Designing an antibody Fv against a DUF1937 domain-containing protein

How does an antibody grip a surface made largely of loops, where charged and polar groups lie among a few hydrophobic side chains? Water already suits those polar groups well, so a binder that buries them has to offer good partners in return. This is the problem posed by a site on a DUF1937 domain-containing protein from metagenomes, whose sequence here may be a single domain. Nothing below is measured: structures and binding outcomes alike are computed predictions.

The target sequence is: MLYWITYYTKKGLKMKIKFRDGLWYFAHPYTCKDEDGNYILGGEEANFRLCCYRAAQLIERGFVIYAPIAHTHPIHLSYPQFVGQSVHDMWYELDNAFIQSAGFTGIILAPLWETSKGCIAEKEMFEGLGREIRHFDYVLNLAQEKWND

The starting Fv is: VH: QVQLVQSGGEVKKPGASVKVSCKASGYTLEYDSISWVRQAPGQGLEWMGWINGNNGIAKYAQKVQGRVSMTIDTHTSTANMELRSLRSDDTAVYYCAKKRIIIGDRPPEQPSMVWGQGTTVTVSS VL: DVVMTQSPLSLPVTLGQPASISCRSSQSLVNSDGNTFLSWFQQRPGQSPRRLIYKVSNRDSGVPDRFSGSGSGTDFTLKISRVEAEDVGVYYCMQSTNLPYTFGGGTKVEIK

Here is the predicted structure of the unmutated complex.
């Protein structure tokens, strides 16, 4: 099942994306702390923004993706009643529901995923489901198909 | 093992600026935080600030706010601290120290903070 | 800023005997995650500081087990179970729960 979209850059260049088959889960680290576990100023926000930038790169290469951090971080920040460890458990259960229900073809693992308990857990879920495991740097280097107008 | 090698000692006049460098040879500082700590002669340790090598965000102690800049150049693996409008009470040994930044939540079992050898800055007329 | 107060300022010790250094903060050092970022540093004469203890009670890499840290909230202690000649120097506590990070005034350990 191949489909495509057209968009225009700020300079008016017409761009065309041919979407690949399948739905992909993009696992990206979120927590950022020093080696003692202490807070790093701006670390989670930086990881969120980096996740969004990388997700855009995958979309340009035609991947249909769901990035849980890009979905949950803005919701979390918009609702001040969301505090404490039980909220982290809630986000985990929400993401798990998407993994079980959405029919993902596989998981794409961001750089440094091996340093994140969340990313490791998500990789293990996809392995248990017998689904594909891909790495961001590999898929980012795949040739981009171009469409002539 | 990473070692932090600091620039050599300097003698400056009041009103001048000094730039102290802290280099981690063969190692990028992109995933490190660097703290700067100084020690006036015969005195205790004073934290001056730190910088996150991953995003370039720095925080400074109030006493030096407005006079200090901290940067990390990942291409040269060098952290720099510049202190401007020097005063005689800025005479001190300046240390850099690093901790690893963990992208994620799996810290190493045996963390180890690394310190530079110190740089003596003397401010005299 | 969080004020860190150490006592004693000077600690003459006998080789082979225990030593104890106290550190008190002007406010709780427990952060929102329940972690307490209180560290202890040793500075031998003419040398750079060396971290001994992080997060109240964890020894840094290569630190002998005769050093131990304890405490909670605002009151903290560094203990040396059996003082050795190489333990001479100045010891500092530091909090890194709140920016800016702040050191205690130091405790000078000397062999008497």
């Amino acid at each position: 099942m191949l489909y495509w979209i057209t968009y225009y850059t700020k300079k008016g260049l017409k761009m065309k994306i041919k979407f690949r088959d399948g739905l992909w889960y993009f696992a990206h680290p979120y927590t950022c702390k020093d080696e003692d576990g202490n807070y790093i100023l701006g670390g989670e926000e930086a990881n969120f923004r980096l996740c969004c930038y990388r997700a855009a790169q995958l979309i340009e290469r035609g991947f249909v993706i769901y990035a849980p951090i890009a979905h949950t971080h803005p919701i979390h920040l918009s609702y001040p009643q969301f505090v404490g460890q039980s909220v982290h458990d809630m986000w985990y259960e929400l993401d798990n529901a998407f993994i079980q229900s959405a029919g993902f073809t596989g998981i794409i693992l961001a750089p440094l995923w091996e340093t994140s308990k969340g990313c490791i857990a998500e990789k293990e879920m996809f392995e248990g489901l017998g689904r594909e495991i891909r790495h961001f740097d590999y898929v980012l280097n795949l040739a981009q198909e171009k469409w002539n107008d | 093992q990473v070692q932090l090698v600091q620039s050599g000692g300097e003698v400056k006049k009041p009103g001048a600026s000094v730039k102290v460098s802290c280099k981690a040879s063969g190692y990028t500082l992109e995933y490190d935080s660097i703290s700067w700590v100084r020690q006036a002669p015969g005195q205790g340790l004073e934290w001056m600030g730190w910088i996150n090598g991953n995003n370039g965000i720095a925080k400074y102690a109030q006493k030096v706010q407005g006079r200090v800049s901290m940067t990390i150049d990942t291409h040269t693996s060098t952290a720099n601290m510049e202190l401007r409008s020097l005063r005689s009470d800025d005479t001190a040994v300046y240390y850099c120290a690093k901790k690893r930044i963990i992208i994620g939540d799996r810290p190493p079992e045996q963390p180890s903070m690394v310190w530079g050898q110190g740089t003596t800055v003397t401010v005299s007329s | 800023d969080v004020v860190m107060t150490q006592s004693p300022l000077s600690l003459p010790v006998t080789l082979g005997q225990p030593a104890s250094i106290s550190c008190r903060s002007s406010q709780s050092l427990v952060n929102s995650d329940g972690n307490t970022f209180l560290s202890w540093f040793q500075q031998r004469p003419g040398q750079s500081p060396r971290r001994l203890i992080y997060k109240v009670s964890n020894r840094d890499s290569g630190v002998p087990d005769r050093f131990s840290g304890s405490g909670s909230g605002t009151d903290f202690t560094l203990k040396i179970s059996r003082v050795e000649a190489e333990d001479v120097g100045v010891y500092y506590c530091m909090q890194s729960t709140n920016l800016p990070y702040t050191f205690g005034g130091g405790t000078k350990v000397e062999i008497k």

Binder residues carry H: for the heavy chain or L: for the light chain, and target residues have no prefix. Numbering runs sequentially along each chain and follows no antibody scheme. Each step edits the parent, meaning the best design so far, and is compared with it. The first parent is the starting Fv, which the prediction cannot place reliably on the target.

If we swap in H:I57->N + H:K99->Y + H:D105->E, does the binder hold the target any differently? Yes, it is predicted to lose hold. The step makes a CDR-H2 position polar and, in CDR-H3, trades a positive charge for an aromatic ring and lengthens an acid. Neither design has a dependable pose, so contacts cannot explain the loss. The parent stays.

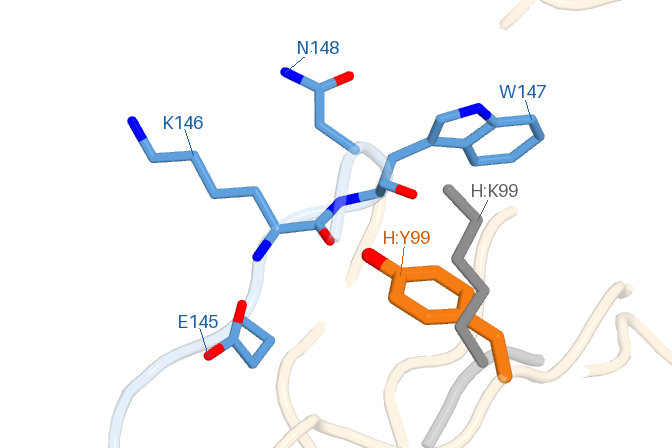
H:K99->Y near target E145, K146, W147 and N148, with the old binder laid onto the new pose; in the close-ups the old side chain is gray, the new one orange and the target's residues blue. These views use one predicted model apiece and draw its polar contacts as dashes; only those that persist from model to model count as bonds in the text.

Is H:I101->W + L:F37->Y + L:S96->R favourable or unfavourable for binding? Unfavourable, by prediction. The edits enlarge side chains in CDR-H3, CDR-L1 and CDR-L3, yet the Fv still finds no settled place on the target. No single edit can be blamed, and none is kept.

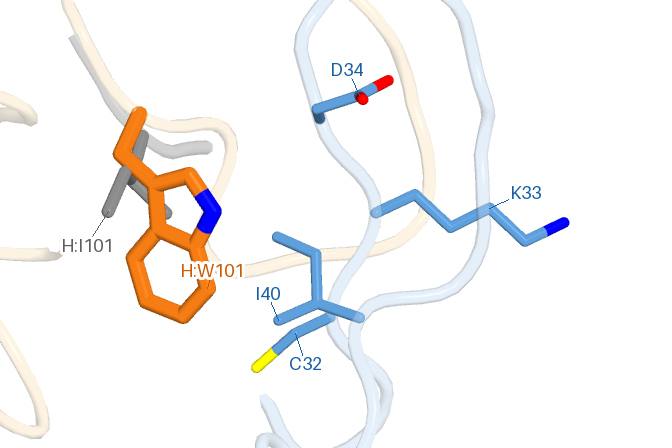
H:I101->W with target C32, K33, D34 and I40, the old binder laid onto the new pose.

What does H:K99->S + H:R100->K + H:E109->K do to affinity? It lowers the predicted affinity. The step redistributes charge along CDR-H3, removing a lysine, exchanging one base for another and reversing an acid. With the pose still uncertain the cause is unknown, and the edits are dropped.

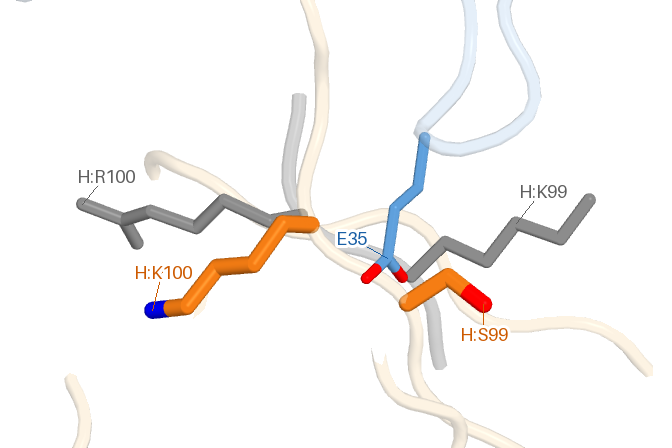
H:K99->S and H:R100->K with target E35, the old binder laid onto the new pose.

True or false: does H:R100->K + H:R106->G + L:N31->D strengthen binding? False; modelled binding gets weaker. CDR-H3 loses a positive charge and gains a flexible glycine, while CDR-L1 gains an acid. There are again no trustworthy contacts to compare, and the starting Fv remains the parent.

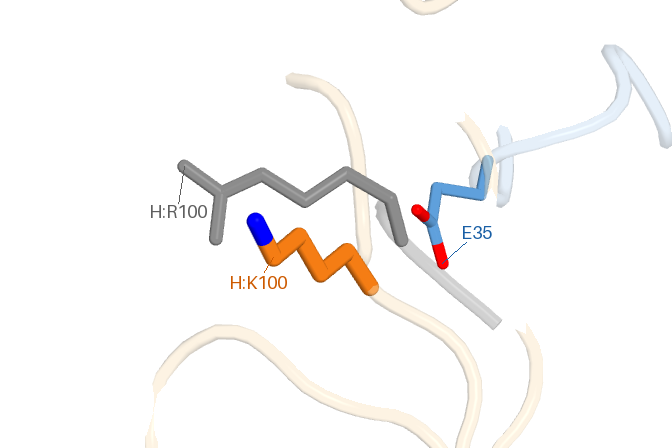
H:R100->K with target E35.

With H:R100->K alone, does the hold change? Not really; it is predicted to be about the same. Lysine preserves the positive charge at this CDR-H3 position, and the pose stays unresolved. This suggests that the losses in the previous two steps involve their other edits. The parent is unchanged.

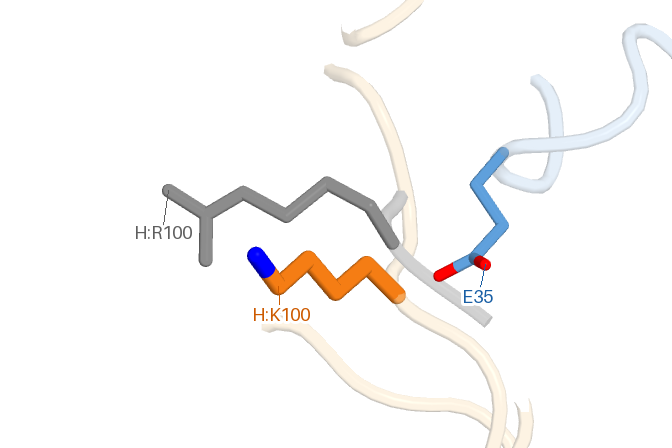
H:R100->K on its own, with target E35.

Is H:R106->I favourable or unfavourable? Favourable in the prediction, and the Fv now takes a well-defined pose. Where the arginine had no reliable contacts, this CDR-H3 isoleucine rests against T115, S116 and K117, and its backbone hydrogen bonds to the backbone of T115.

A compact hydrophobic side chain plausibly suits the threonine methyl and the hydrocarbon stem of the lysine, whereas arginine would bring like charge close to K117. Branching near the backbone may also steady the loop. Since the edit comes alone, it earns the credit, and this design becomes the parent.

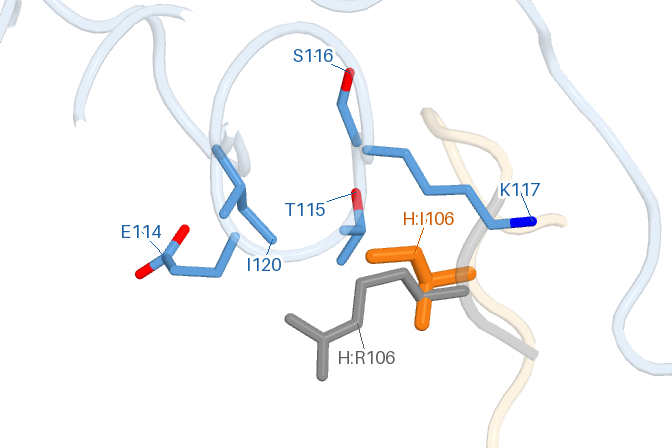
H:R106->I with target E114, T115, S116, K117 and I120.

What does H:N54->I + H:R100->K + L:V56->A do to affinity? It raises the computed affinity. In CDR-H2, H:N54 only grazes A46, and the isoleucine lightly touches both A46 and C32. H:K100 lies against E35 and pairs with its backbone as the arginine did, though a further backbone hydrogen bond to E35 drops out. Neighbouring H:K99 now also meets E35. L:56, in CDR-L2, has no lasting contact before or after.

These small shifts do not clearly explain the gain or show which edit supplies it. All three edits pass into the new parent.

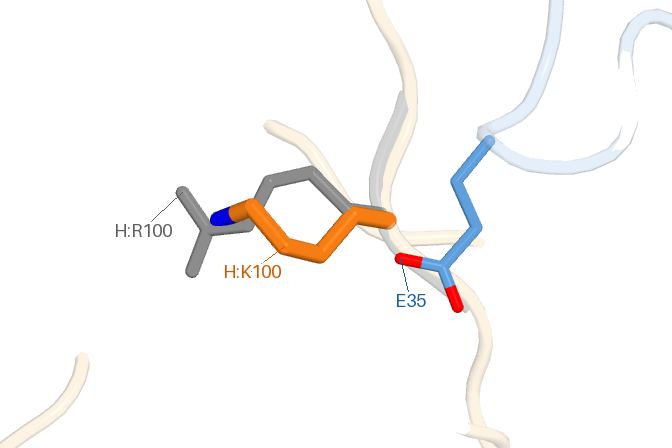
H:R100->K with target E35.

True or false: does H:I102->V + H:P111->V + L:Y101->F strengthen binding? False; predicted binding is essentially unchanged. In CDR-H3, the shorter H:V102 gives up contact with E35 but keeps its backbone bond to K33 and its packing against T115. H:V111 meets E35 as the proline did. In CDR-L3, L:F101 loses the tyrosine's faint touch on N38, while elsewhere H:N55 gains a hydrogen bond to the L41 backbone. The changes may be individually minor or may cancel, and the parent stays.

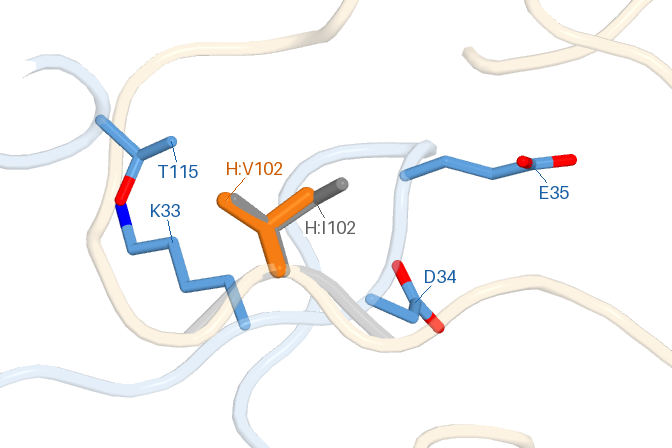
H:I102->V with target K33, D34, E35 and T115.

If we swap in H:I101->V + H:I106->L + H:S112->T, is the hold any different? Yes, the modelled hold weakens. All three conservative CDR-H3 edits preserve their contacts: H:V101 with I40, H:L106 with T115 through K117, and the H:T112 backbone with E35. Elsewhere H:N55 gains a bond to the L41 backbone, but H:W50 in CDR-H2 loses its packing against I40. Looser cover of that hydrophobic residue could account for the loss, although the responsible edit is not isolated. None is kept.

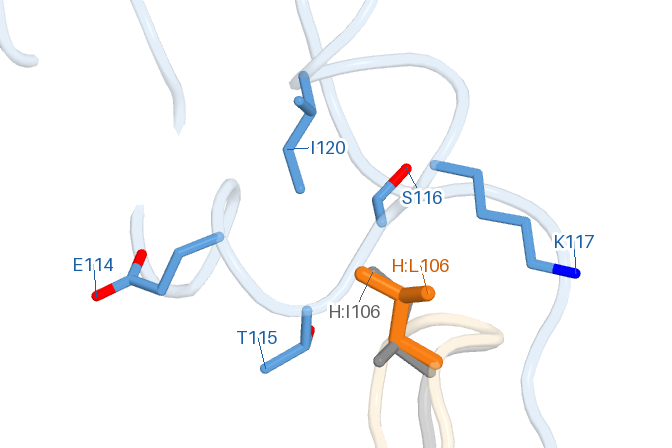
H:I106->L with target E114, T115, S116, K117 and I120.

Is H:I106->G favourable or unfavourable? Strongly unfavourable, according to the prediction. The isoleucine's packing on T115, S116 and K117 and its backbone bond to T115 give way to a pose that can no longer be trusted. Glycine could in principle form the same bond, but it offers no side chain and loosens the loop. The isoleucine therefore seems to do more than remove arginine's charge, and the parent retains it.

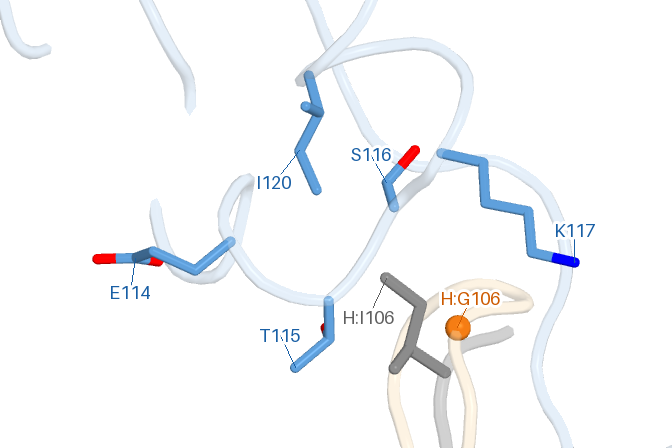
H:I106->G with target E114, T115, S116, K117 and I120.

What does H:P111->Y + L:Y54->R + L:K55->M do to affinity? It sharply lowers the predicted affinity. H:Y111 still lies against E35. The framework residue L:Y54 rested on D36, whereas the arginine only brushes E35, and L:M55 in CDR-L2 loses the lysine's slight contact with D36.

The effects spread. H:W50 leaves I40, H:I102 stops packing against T115, and the H:I103 backbone trades its bond to N47 for one to T115, while H:G104 gains a backbone bond with T31. CDR-H3 appears to sit differently, and adding an arginine near the acids does not rescue it. The edits are discarded.

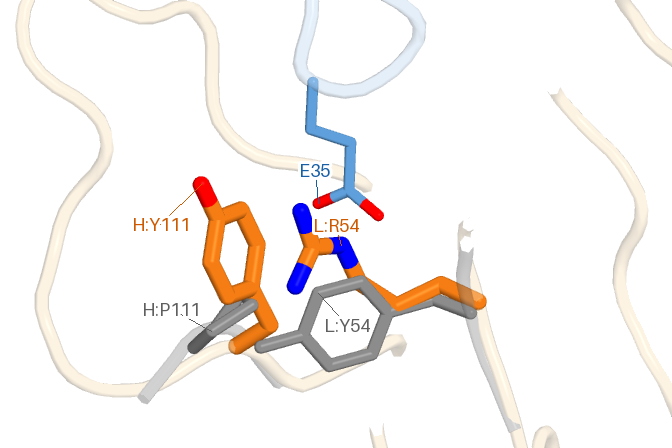
H:P111->Y and L:Y54->R with target E35, the old binder laid onto the new pose.

True or false: does H:G104->D + H:I106->H + L:S32->F strengthen binding? False; computed binding gets far weaker, and the pose becomes unreliable. In the parent, H:G104 makes backbone hydrogen bonds with K33 and T115, H:I106 covers T115 through K117, and L:S32 in CDR-L1 just reaches Y39. Aspartate may crowd a closely fitted glycine, and polar histidine may be a poor substitute for isoleucine, but the step cannot separate these from the added phenylalanine. The parent stands.

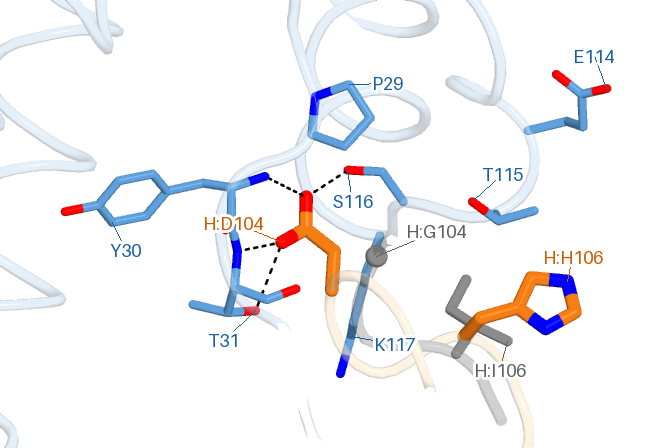
H:G104->D and H:I106->H with target P29, Y30, T31, E114, T115, S116 and K117, the old binder laid onto the new pose.

With H:N55->V + H:K100->R + L:F37->Q, does the binder hold on differently? Yes, it is expected to hold less well. H:V55 sits more closely against G42 and A46 than the asparagine did, and H:R100 keeps the lysine's contacts with E35, though H:K99 loses its own. The ring of L:F37 spanned D36, G37 and N38, while glutamine packs only against N38 and bonds to the G37 backbone. L:S96 now bonds to N38 through its side chain instead of its backbone.

One reading is that a hydrogen bond does not replace a flat ring lying across this loop, but the other edits may contribute. Nothing is carried forward.

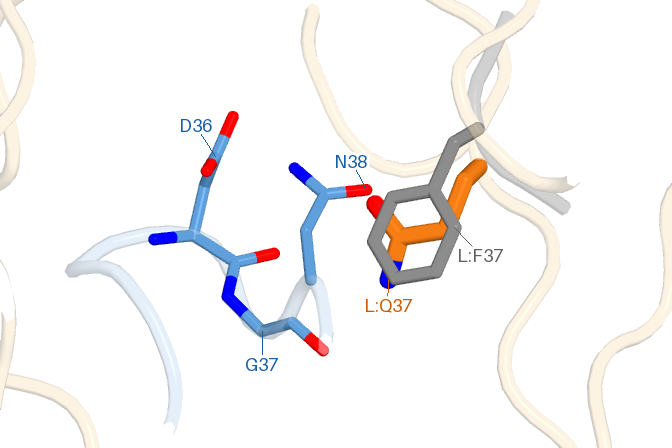
L:F37->Q with target D36, G37 and N38.

Is H:P111->Y by itself favourable or unfavourable? Strongly unfavourable in the model. Tyrosine keeps the proline's packing against E35 and adds a hydrogen bond to its backbone, and L:R51 gains a salt bridge with E35. However, H:W50 comes away from both I40 and L41, and H:K99 loses a salt bridge with D34.

Valine was tolerated here in a combined step, so the ring's bulk is a likelier cause than the loss of proline. This edit could also explain much of the earlier drop alongside L:Y54->R + L:K55->M. The parent keeps its proline.

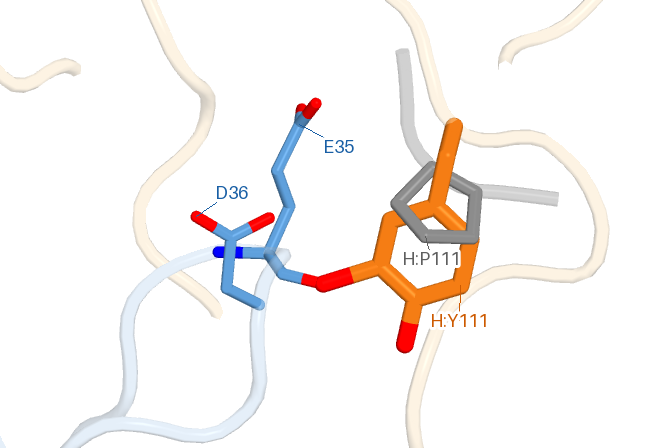
H:P111->Y with target E35 and D36.

What does H:N52->S + H:S112->Q + L:D60->A do to affinity? It raises the predicted affinity. In CDR-H2, H:S52 only skims I40, where the asparagine packed against it, but H:I54 now settles onto I40 and H:N55 bonds to the L41 backbone. H:Q112 keeps the serine's backbone bond to E35, and H:I102 gains contact with D34. L:60, in CDR-L2, makes no persistent contact in either form.

The smaller serine may let CDR-H2 reseat, and removing an acid may suit an acidic target loop, though neither idea is tested alone. All three edits are kept.

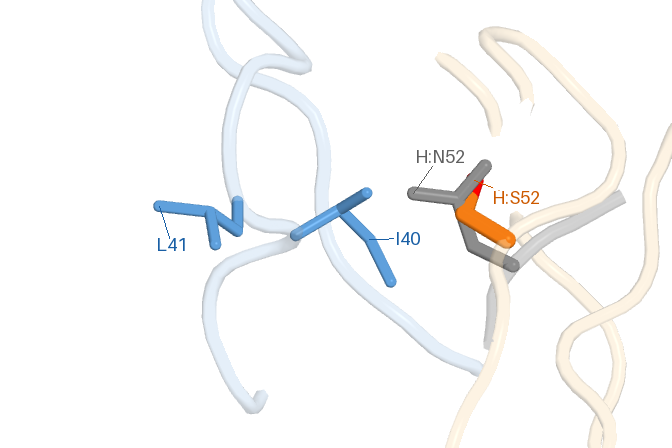
H:N52->S with target I40 and L41.

Which design is best overall? The one from this last step, which has a confidently modelled interface and is predicted to bind far better than the start. It carries H:N52->S + H:N54->I + H:R100->K + H:R106->I + H:S112->Q + L:V56->A + L:D60->A.

Its sequence is: VH: QVQLVQSGGEVKKPGASVKVSCKASGYTLEYDSISWVRQAPGQGLEWMGWISGINGIAKYAQKVQGRVSMTIDTHTSTANMELRSLRSDDTAVYYCAKKKIIIGDIPPEQPQMVWGQGTTVTVSS VL: DVVMTQSPLSLPVTLGQPASISCRSSQSLVNSDGNTFLSWFQQRPGQSPRRLIYKASNRASGVPDRFSGSGSGTDFTLKISRVEAEDVGVYYCMQSTNLPYTFGGGTKVEIK

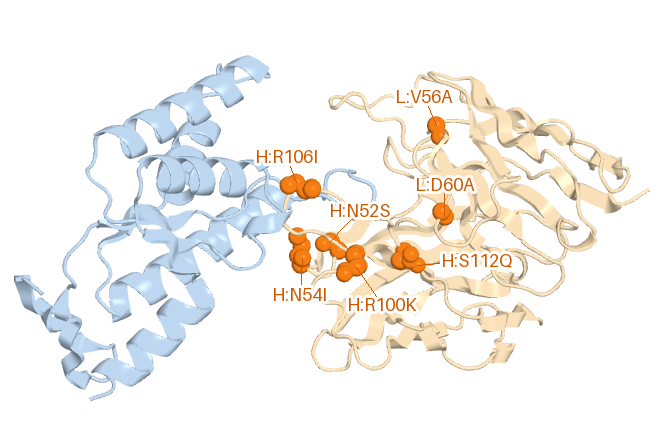
The whole final complex, with the target pale blue, the binder pale orange and the side chains that differ from the start as orange spheres.

So what does this target want from a binder? The predictions favour a CDR-H3 that bonds through its backbone to K33, E35 and T115. The clearest side-chain preference is isoleucine at H:106, against T115, S116 and K117. Glycine at H:104 and a compact residue at H:111 appear to preserve the loop's fit.

Around that loop, the models favour hydrophobic cover for I40 and L41 from H:W50, H:I54, H:I57 and H:I101, with H:N55 bonding to the backbone of L41 and G42. L:F37 lays an aromatic ring across D36 through N38. Complementary charges complete the interface, with H:K99 and L:R51 at D36 and L:D33 at K33, though no step tests these pairs alone.

The predictions argue most directly against glycine or arginine at H:106 and tyrosine at H:111. Combined steps also suggest caution with aspartate at H:104, histidine at H:106 and glutamine at L:37. New polar contacts are not expected to pay when they come at the cost of H:W50's packing against I40 and L41.